# A minibinder against tRNA (guanine-N(7)-)-methyltransferase

An arginine projects from a loop just ahead of two leucines, placing a positive charge beside a hydrophobic patch. It belongs to the target, tRNA (guanine-N(7)-)-methyltransferase from a Verrucomicrobiota bacterium. All structures and outcomes here come from computation, not from experiment.

Target sequence: MLINRIGLTKDETQNDQVFLLSVPAGEDSLAHRRHVCSRVIPQSQFSLTNWLDPEKVFGRKAPLHVDLGCGDGSFLCALAQRLPDKNFLGIERLLSRIRSSARKAASLDNVRILQMESFYAVRYLLPAESVETFYLLFPDPWPKRRHHRRRIVTPDFLKSVHVALEYNGVIYIATDHLDYFRKIRKIAASTPGFAIDDVDLDLPQSRFWLIFEQKSATIYWLALRKVSDSEAYTKIAKFFEQLRE

Starting binder, 67 residues: MSEARKKFLKKMLRKIGDSYTDDYNEEAAEVRASGDPGAAEELKLVRANYDSLQANIKKQIKEVEDA

Predicted structure:
């Protein structure tokens, strides 16, 4: 069996191997690098006709928590350490952030990282009623008016979140941008099937504490709990089920 | 699957592919600005990662066409 310069076999260098090749070989053992790479879901494992199966992805059945835009993984991994009986999926777009979060997650069997745009993952890749909790922390506010169409929180986003949430599941949204928060509240009020949840959540210090210190700013919280079925919103989900047949 | 549904889904997949192009450009610009001695090699790895994402999108478009 041939092993390349970074210690990977030919099989490990196939279509999904690009991430493996990106992980520095430096001081890390081959076994450690394989743990880091195993935290990242291969692009070959999902599509519009083969969406993610959390039990298959994690190798166990447990309540699923999803961090939309997990950044370097500090929040994601801190929560996963505190709640070892839950599964944690981080979604992030940028390779550099994927590498950082995967390294933090190397010792955590209950963490997986997906390189994907967050709305696409929620709408098209996560099964209906599969998510106990979503976290959307400090989404990009796109402050220039011409960029507001790039904001992730829209009616279609919240409807997609509603479909993906289990009954009584929650999405937590936090921002320090007041104008965006006001828009988010407006969109939430016009999206039936959610109740505002006033439950306090003790979140890991590393993500929120760093942001509190840096900004000295007020943080605006919204927690939306799913309190109805998603029948009105499931036409999109039925469309994708037909694609699988 | 109807031709209208096929067109809609392919449009959505192309939009995601466009977002991968934007993400590549952002990360490549960061690597170029870093001044690191290994920047040329890093750019190749960044490109290869995003090319893999684009290949997955093309595969999905073909699955839609063949459905």
């Amino acid at each position: 069996m041939l092993i390349n310069r970074i210690g990977l076999t030919k099989d490990e260098t196939q279509n999904d191997q690009v991430f493996l090749l990106s992980v520095p070989a430096g001081e890390d053992s081959l076994a450690h690098r394989r743990h880091v790479c195993s935290r990242v879901i291969p692009q070959s494992q999902f599509s519009l006709t083969n969406w993610l199966d959390p039990e298959k992805v994690f190798g166990r059945k447990a309540p699923l928590h999803v961090d939309l835009g997990c950044g370097d993984g500090s929040f994601l991994c801190a929560l996963a350490q505190r709640l070892p009986d839950k599964n944690f999926l981080g979604i992030e777009r940028l390779l550099s952030r994927i590498r950082s979060s995967a390294r933090k997650a190397a010792s955590l069997d209950n963490v997986r990282i997906l390189q994907m745009e967050s709305f696409y993952a929620v709408r098209y890749l996560l099964p209906a009623e599969s998510v106990e909790t979503f976290y959307l922390l400090f989404p990009d506010p796109w402050p220039k008016r011409r960029h507001h169409r790039r904001r992730i929180v829209t009616p279609d986003f919240l409807k997609s979140v509603h479909v993906a949430l289990e009954y009584n599941g929650v999405i937590y949204i936090a921002t320090d941008h007041l104008d965006y928060f006001r828009k988010i509240r407006k969109i939430a009020a016009s999206t039936p099937g959610f109740a505002i949840d006033d439950v306090d959540l003790d979140l890991p210090q590393s993500r929120f504490w760093l942001i509190f210190e840096q900004k000295s700013a007020t943080i605006y919280w919204l927690a939306l709990r799913k309190v109805s079925d998603s029948e009105a919103y499931t036409k999109i989900a039925k469309f994708f089920e037909q694609l699988r047949e | 699957m109807s031709e209208a549904r096929k067109k809609f889904l392919k449009k959505m997949l192309r939009k995601i592919g466009d977002s991968y192009t934007d993400d590549y450009n952002e990360e490549a610009a960061e690597v170029r600005a870093s001044g690191d001695p290994g920047a040329a090699e890093e750019l190749k790895l960044v490109r290869a990662n995003y090319d893999s994402l684009q290949a997955n999108i093309k595969k999905q478009i073909k699955e839609v066409e063949d459905a």

The binder starts with two helices against the target. Its first helix runs from target F239 and L243, past Y124 and Y120, to the arginine, R93. Its second lies along target L21, V18, Q43 and S47. Each variant is built on the running best, initially this design, and is carried forward only if it improves on it.

## Y20F

Binder Y20, in the first helix, only grazes target Q43, Q115 and M116. Under Y20F, the interface is predicted to become weaker. The binder sits differently, and F20 just brushes target Q115. Only a hydroxyl is removed, so that group probably helps to set the pose.

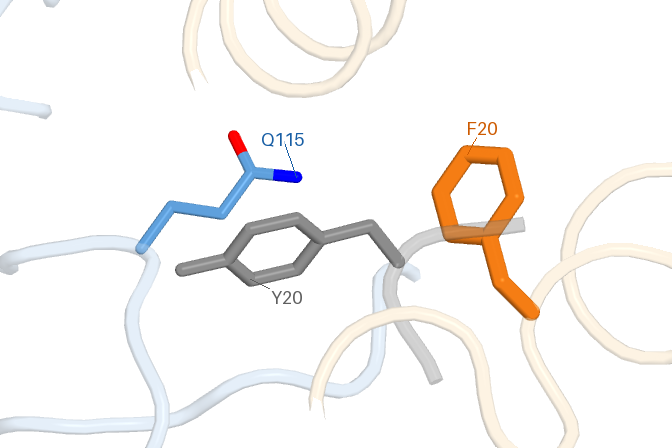
Y20F near target Q115, with the old binder laid onto the new pose; the old side chain is gray, the new one orange and the target's residues blue. The close-ups each come from a single predicted structure, whose polar contacts are dashed; only those that persist from model to model count as bonds in the text.

## L13F+L53Q+Q60S

Binder L13 rests on target L48, and binder L53 on target Q43 and Q115. Binder Q60 lies against target S47 and hydrogen-bonds to the L48 backbone. Predicted affinity increases, and this variant becomes the running best.

F13 covers target S47 as well as L48, Q53 keeps target Q43, and S60 has no lasting contact. Binder E26 gains a salt bridge to target R93, though several hydrogen bonds disappear. A polar residue at 53 may suit the neighbouring glutamines, but no replacement can be credited alone.

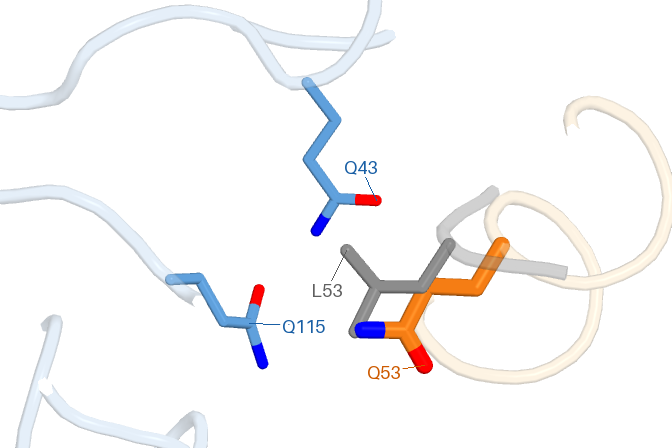
L53Q with target Q43 and Q115.

## E27K+E30R

Binder E27 lies against target L94 and L95 and hydrogen-bonds to S96 and the backbone of L95 and S96. Binder E30 skims target L94 and R97. The pair is predicted to impair binding severely, and no reliable pose emerges. Lysine cannot accept hydrogen bonds as a carboxylate does, and both new positive charges may be repelled by the target's nearby arginines.

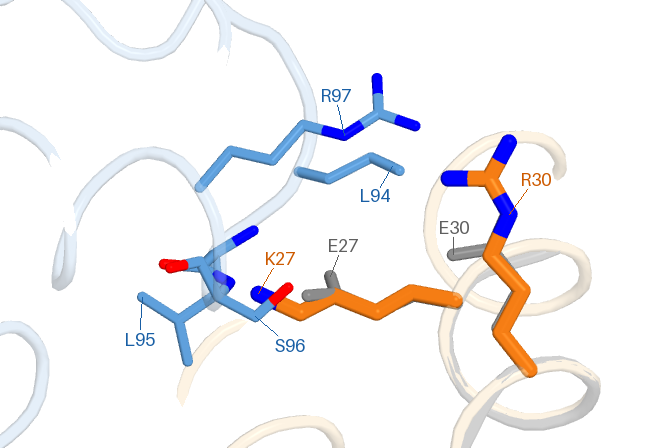
E27K+E30R laid onto the earlier design's pose, with target L94, L95, S96 and R97.

## M12F

Binder M12, in the first helix, contacts target L48 and Y124. In the model, M12F seems not to matter for binding. The pose shifts, and F12 meets target F119 and Y124. Hydrophobic contacts form nearby while binder E26 loses its salt bridge to target R93, so gains and losses may cancel. M12 stays.

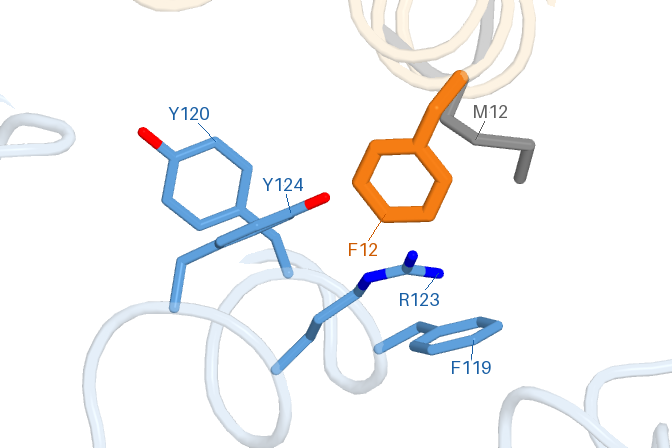
M12F with target F119, Y120, R123 and Y124, the old binder laid onto the new pose.

## E26I+V46Q

Binder E26 pairs with target R93, and binder V46, in the second helix, lightly touches target L95. Against the target, E26I+V46Q makes for a much worse predicted binder, with no dependable placement. Isoleucine cannot keep the salt bridge, and glutamine puts a polar group near a leucine. Either could be responsible.

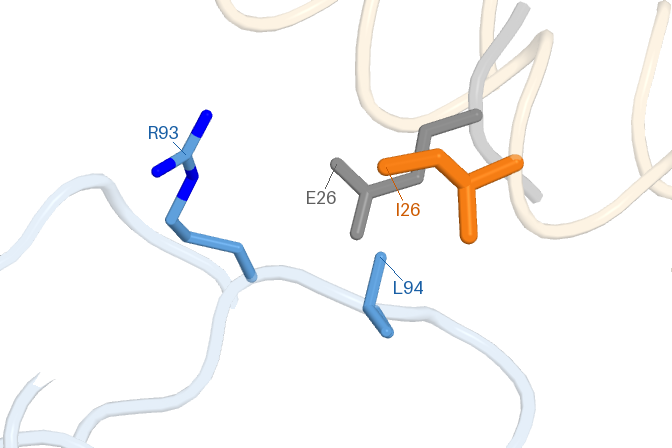
E26I with target R93 and L94.

## S60L

Binder S60, late in the second helix, has no lasting contact with the target. Under S60L, the modelled interface becomes far weaker, and no convincing pose is found. The contacts do not explain this. Size alone seems insufficient, since the starting design accommodates glutamine here.

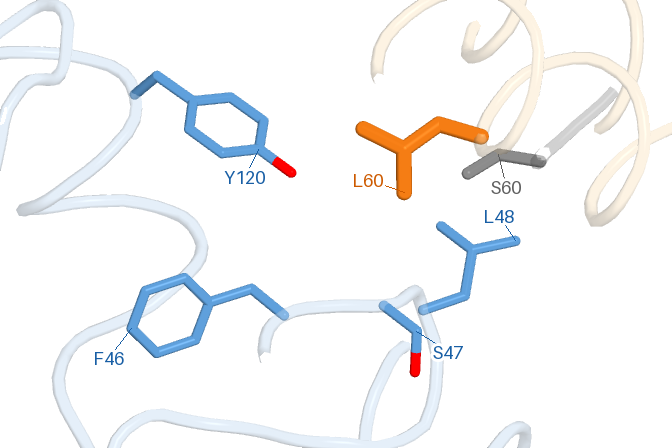
S60L with target F46, S47, L48 and Y120.

## L9N+E30H+N49R

Binder L9 sits against target L48 and T49, binder E30 grazes target L94 and R97, and binder N49 rests on target L95. Computed affinity decreases relative to the running best.

In a shifted pose, N9 hydrogen-bonds to target Y124 and H30 has no stable partner. R49 hydrogen-bonds to target N15 and Q115 and lies against F19. However, binder E26 loses its salt bridge to target R93, and binder E27 its bond to target S96. The new bonds apparently do not repay such losses.

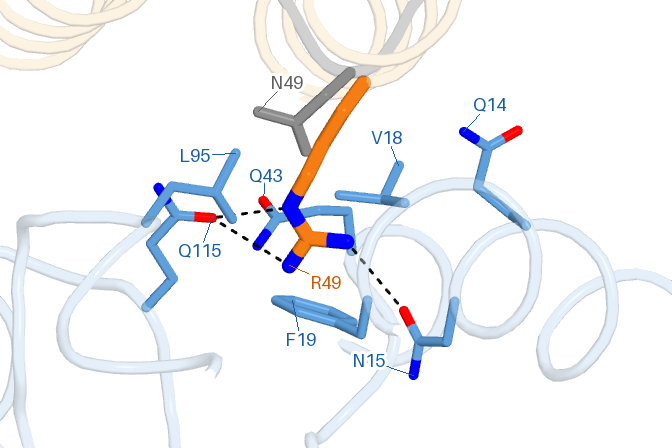
N49R with target N15, F19, L95 and Q115, the old binder laid onto the new pose.

## R5H+D23W

Binder R5 contacts target L243 and hydrogen-bonds to the E245 backbone. Binder D23 lies against target R93 and L94, forming a salt bridge with the arginine. These replacements are expected to impair binding greatly, and the binder cannot be placed with confidence. Tryptophan may crowd the target's loop, although the shorter reach of histidine could also contribute.

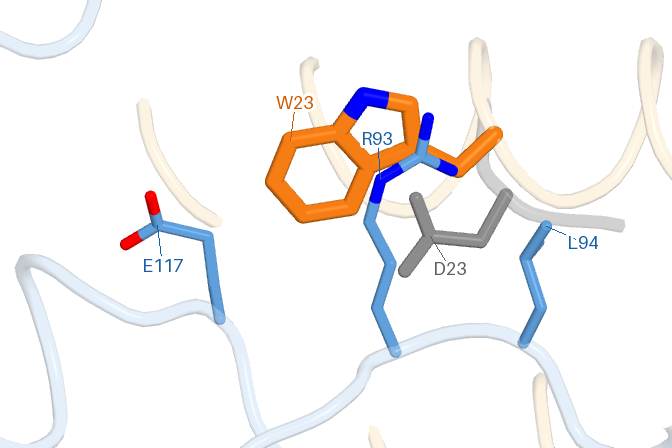
D23W with target R93, L94 and E117.

## S19Y

Binder S19, midway along the first helix, makes only slight contact with target E117. By prediction, S19Y seems to hurt binding badly, leaving no trustworthy pose. A plausible reason is that the gap here fits a serine but not an aromatic ring.

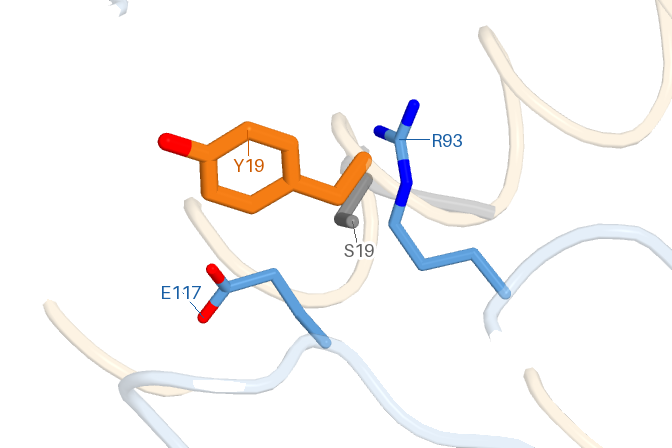
S19Y with target R93 and E117.

## Q53N

Binder Q53, in the second helix, leans on target Q43. Against the target, Q53N makes for a better predicted binder, and it becomes the running best.

N53 hydrogen-bonds to target Q115, so shortening the side chain by one methylene probably positions the amide better. The first helix also gains contacts: binder K15 and S19 meet target Y120, and binder I16 meets target M116. Binder F13 lets go of target L48.

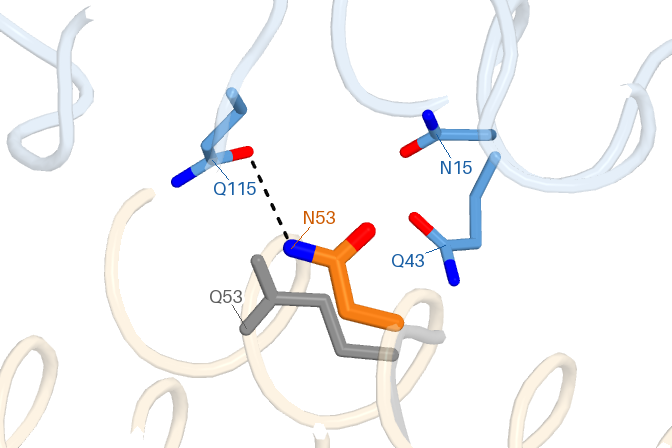
Q53N with target N15, Q43 and Q115.

## A48N

Binder A48, in the second helix, sits against target V18. Under A48N, the interface is predicted to become much weaker, and no clear pose remains. A methyl group suits a valine neighbour, whereas a larger, polar amide probably lacks both room and a bonding partner.

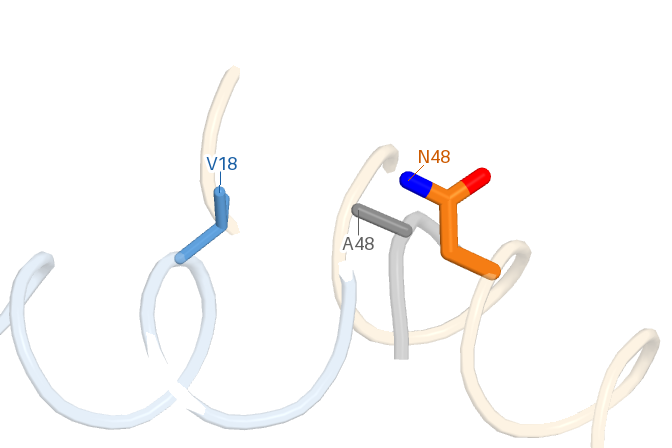
A48N with target V18.

## K15V+D23S

Binder K15 lies against target Y120, and binder D23 forms a salt bridge with target R93. Modelled affinity increases, making this variant the running best.

V15 keeps the contact with target Y120, and S23 hydrogen-bonds to target R93, which still pairs with binder E26. Valine offers the ring a compact nonpolar surface, and a second acid at the arginine appears unnecessary. Which replacement brings the gain is unresolved.

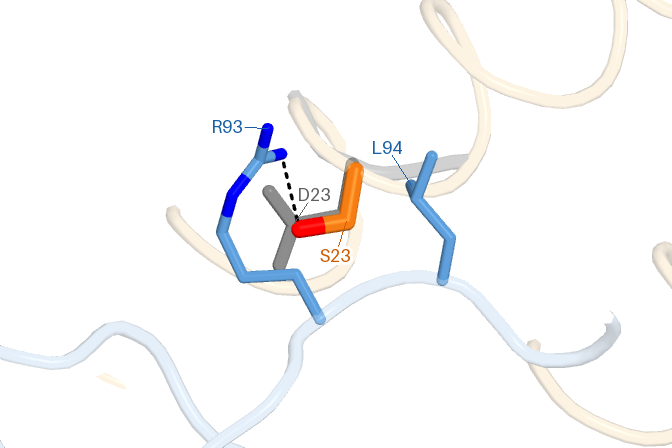
D23S with target R93 and L94.

## Y20F+E30F+N53D

Binder Y20 now nestles against target Q43, Q115 and M116 and hydrogen-bonds to the Q115 backbone. Binder E30 skims target L94 and R97, while binder N53 hydrogen-bonds to target Q115 and, through a backbone bond, Q43. The combination is predicted to impair binding severely and yields no reliable pose. Losing both the tyrosine hydroxyl and the asparagine's donor group may leave target Q115 short of partners, though F30 could share the blame.

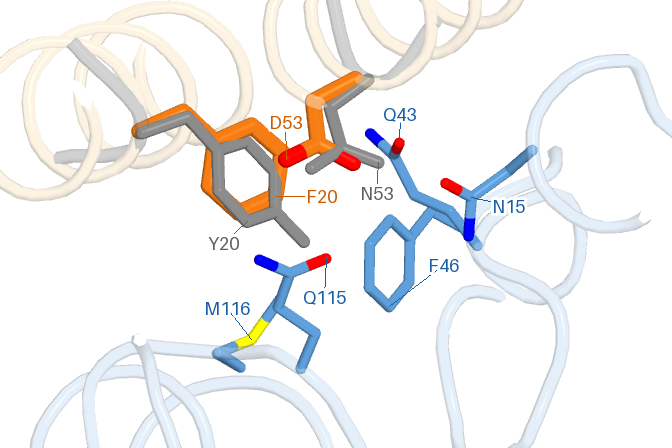
Y20F+N53D laid onto the earlier design's pose, with target Q43, Q115 and M116.

## E27F+E30Y+N49K

Binder E27 bonds to the target at L95 and S96, and binder E30 brushes target L94 and R97. Binder N49 touches target L95 and hydrogen-bonds to Q115. In the model, this set seems to hurt binding greatly, with no credible placement. Phenylalanine cannot make the glutamate's hydrogen bonds, a likely cost, but the three effects cannot be separated.

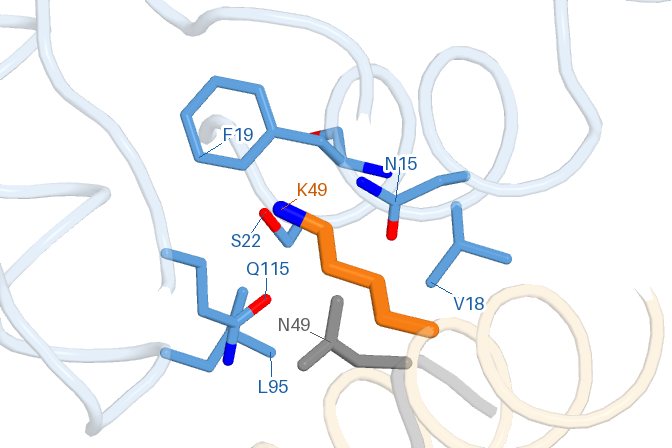
N49K laid onto the earlier design's pose, with target N15, V18, L95 and Q115.

## E27K+S60N

Binder E27 holds its hydrogen bonds to target L95 and S96, and binder S60 grazes target F46. Against the target, E27K+S60N makes for a far worse predicted binder, without a settled pose. The charge reversal at 27 is again suspect, but position 60 has also proved sensitive on its own.

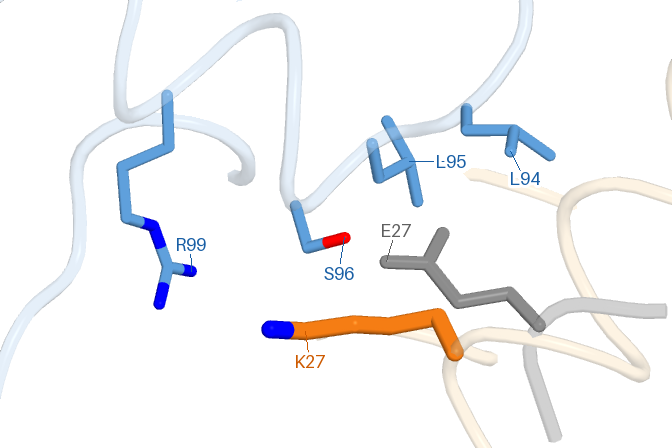
E27K with target L94, L95, S96 and R99.

## Y20F+E26M

Binder Y20 hydrogen-bonds to the backbone of target Q115 and contacts Q43 and M116, while binder E26 pairs with target R93. Under Y20F+E26M, the computed interface becomes far weaker.

F20 still touches target Q115 and M116, and M26 rests on target L94, but both polar links are gone. Further away, binder F8 loses target Y124, F239 and L243. Nonpolar contact seems a poor substitute for these directional bonds.

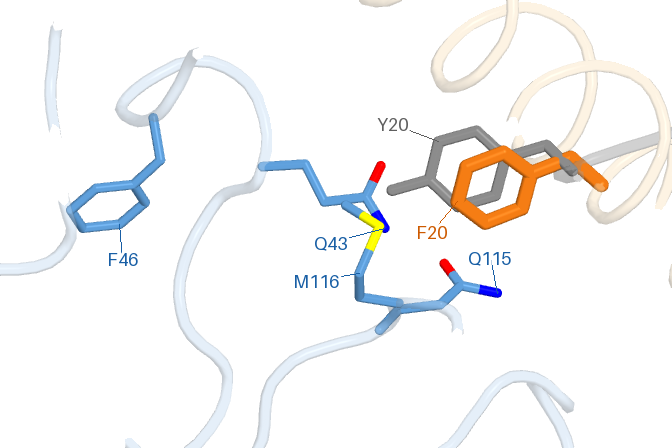
Y20F with target Q43, F46, Q115 and M116.

## L9Y+E27T

Binder L9 lightly touches target L48 and N50, and binder E27 lies against target L94 and L95 while bonding to L95 and S96. Predicted affinity falls far below that of the running best, and no dependable pose appears. Threonine is polar but probably too short to make the glutamate's bonds. The bulkier Y9 may add to the loss.

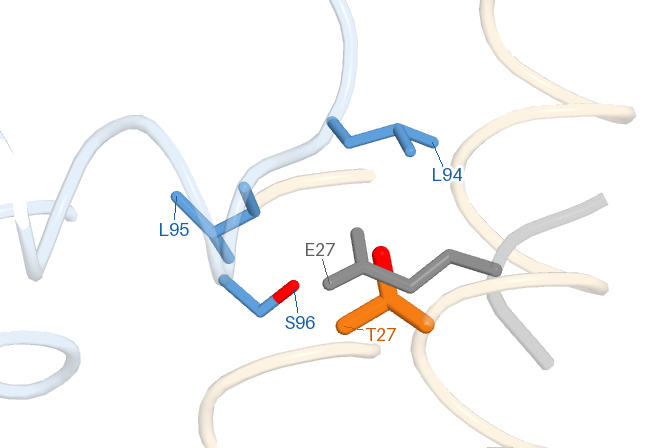
E27T with target L94, L95 and S96.

## R5E+V15T

Binder R5 hydrogen-bonds to the backbone of target Q242 and E245 and contacts L243. Binder V15 rests on target Y120. The pair is not expected to move binding appreciably, and the running best stays.

E5 lies against target F239, and T15 keeps target Y120. Binder F8 loses some packing while binder L9, M12 and I16 gain some, suggesting that this end of the helix can rearrange at little cost.

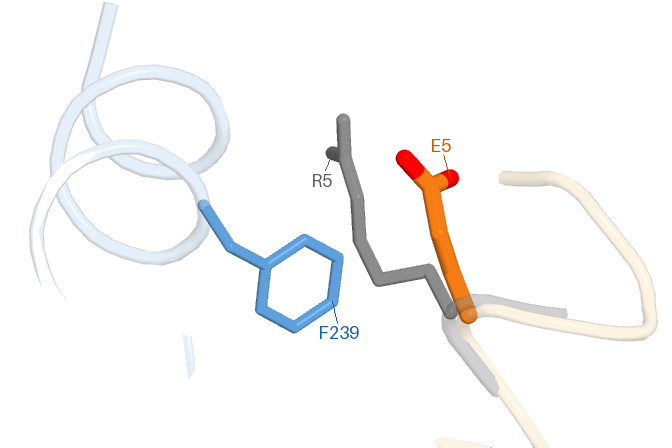
R5E with target F239, the old binder laid onto the new pose.

## The resulting design

The best design overall carries L13F+K15V+D23S+L53N+Q60S. Its modelled interface is confident, and it is predicted to bind far better than the starting design.

Final sequence: MSEARKKFLKKMFRVIGDSYTDSYNEEAAEVRASGDPGAAEELKLVRANYDSNQANIKKSIKEVEDA

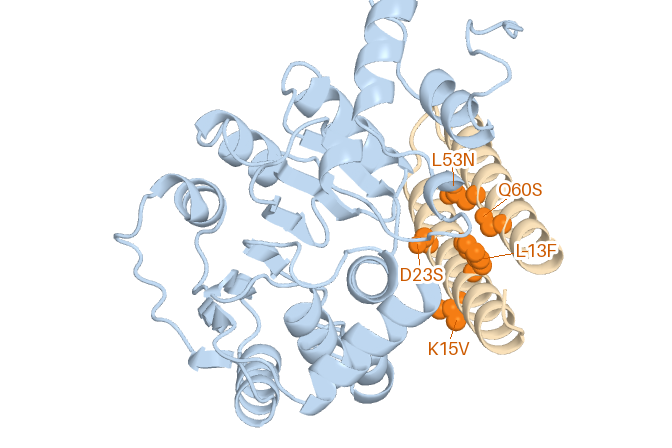
The whole final complex, with the target pale blue, the binder pale orange and the side chains that differ from the start as orange spheres.

## What the target wants

At the target's R93–S96 stretch, the predictions favor glutamates at binder positions 26 and 27, with a small polar residue such as serine at 23. Every variant replacing either glutamate fares far worse, although each also carries another replacement.

Around target Q115, they favor a hydrogen-bond network of binder Y20, N49 and N53. The cases for the tyrosine hydroxyl and for asparagine over glutamine at 53 are the clearest, since each is tested alone.

Nonpolar side chains at binder positions 8, 12, 15 and 16 cover the target's M116, Y120, Y124, F239 and F240. This region appears more forgiving, accepting phenylalanine at 12 and, together, glutamate at 5 and threonine at 15.

The predictions also favor keeping binder S19, A48 and S60, where tyrosine, asparagine and leucine respectively each undo the modelled pose. A residue with little or no target contact is not necessarily free to change.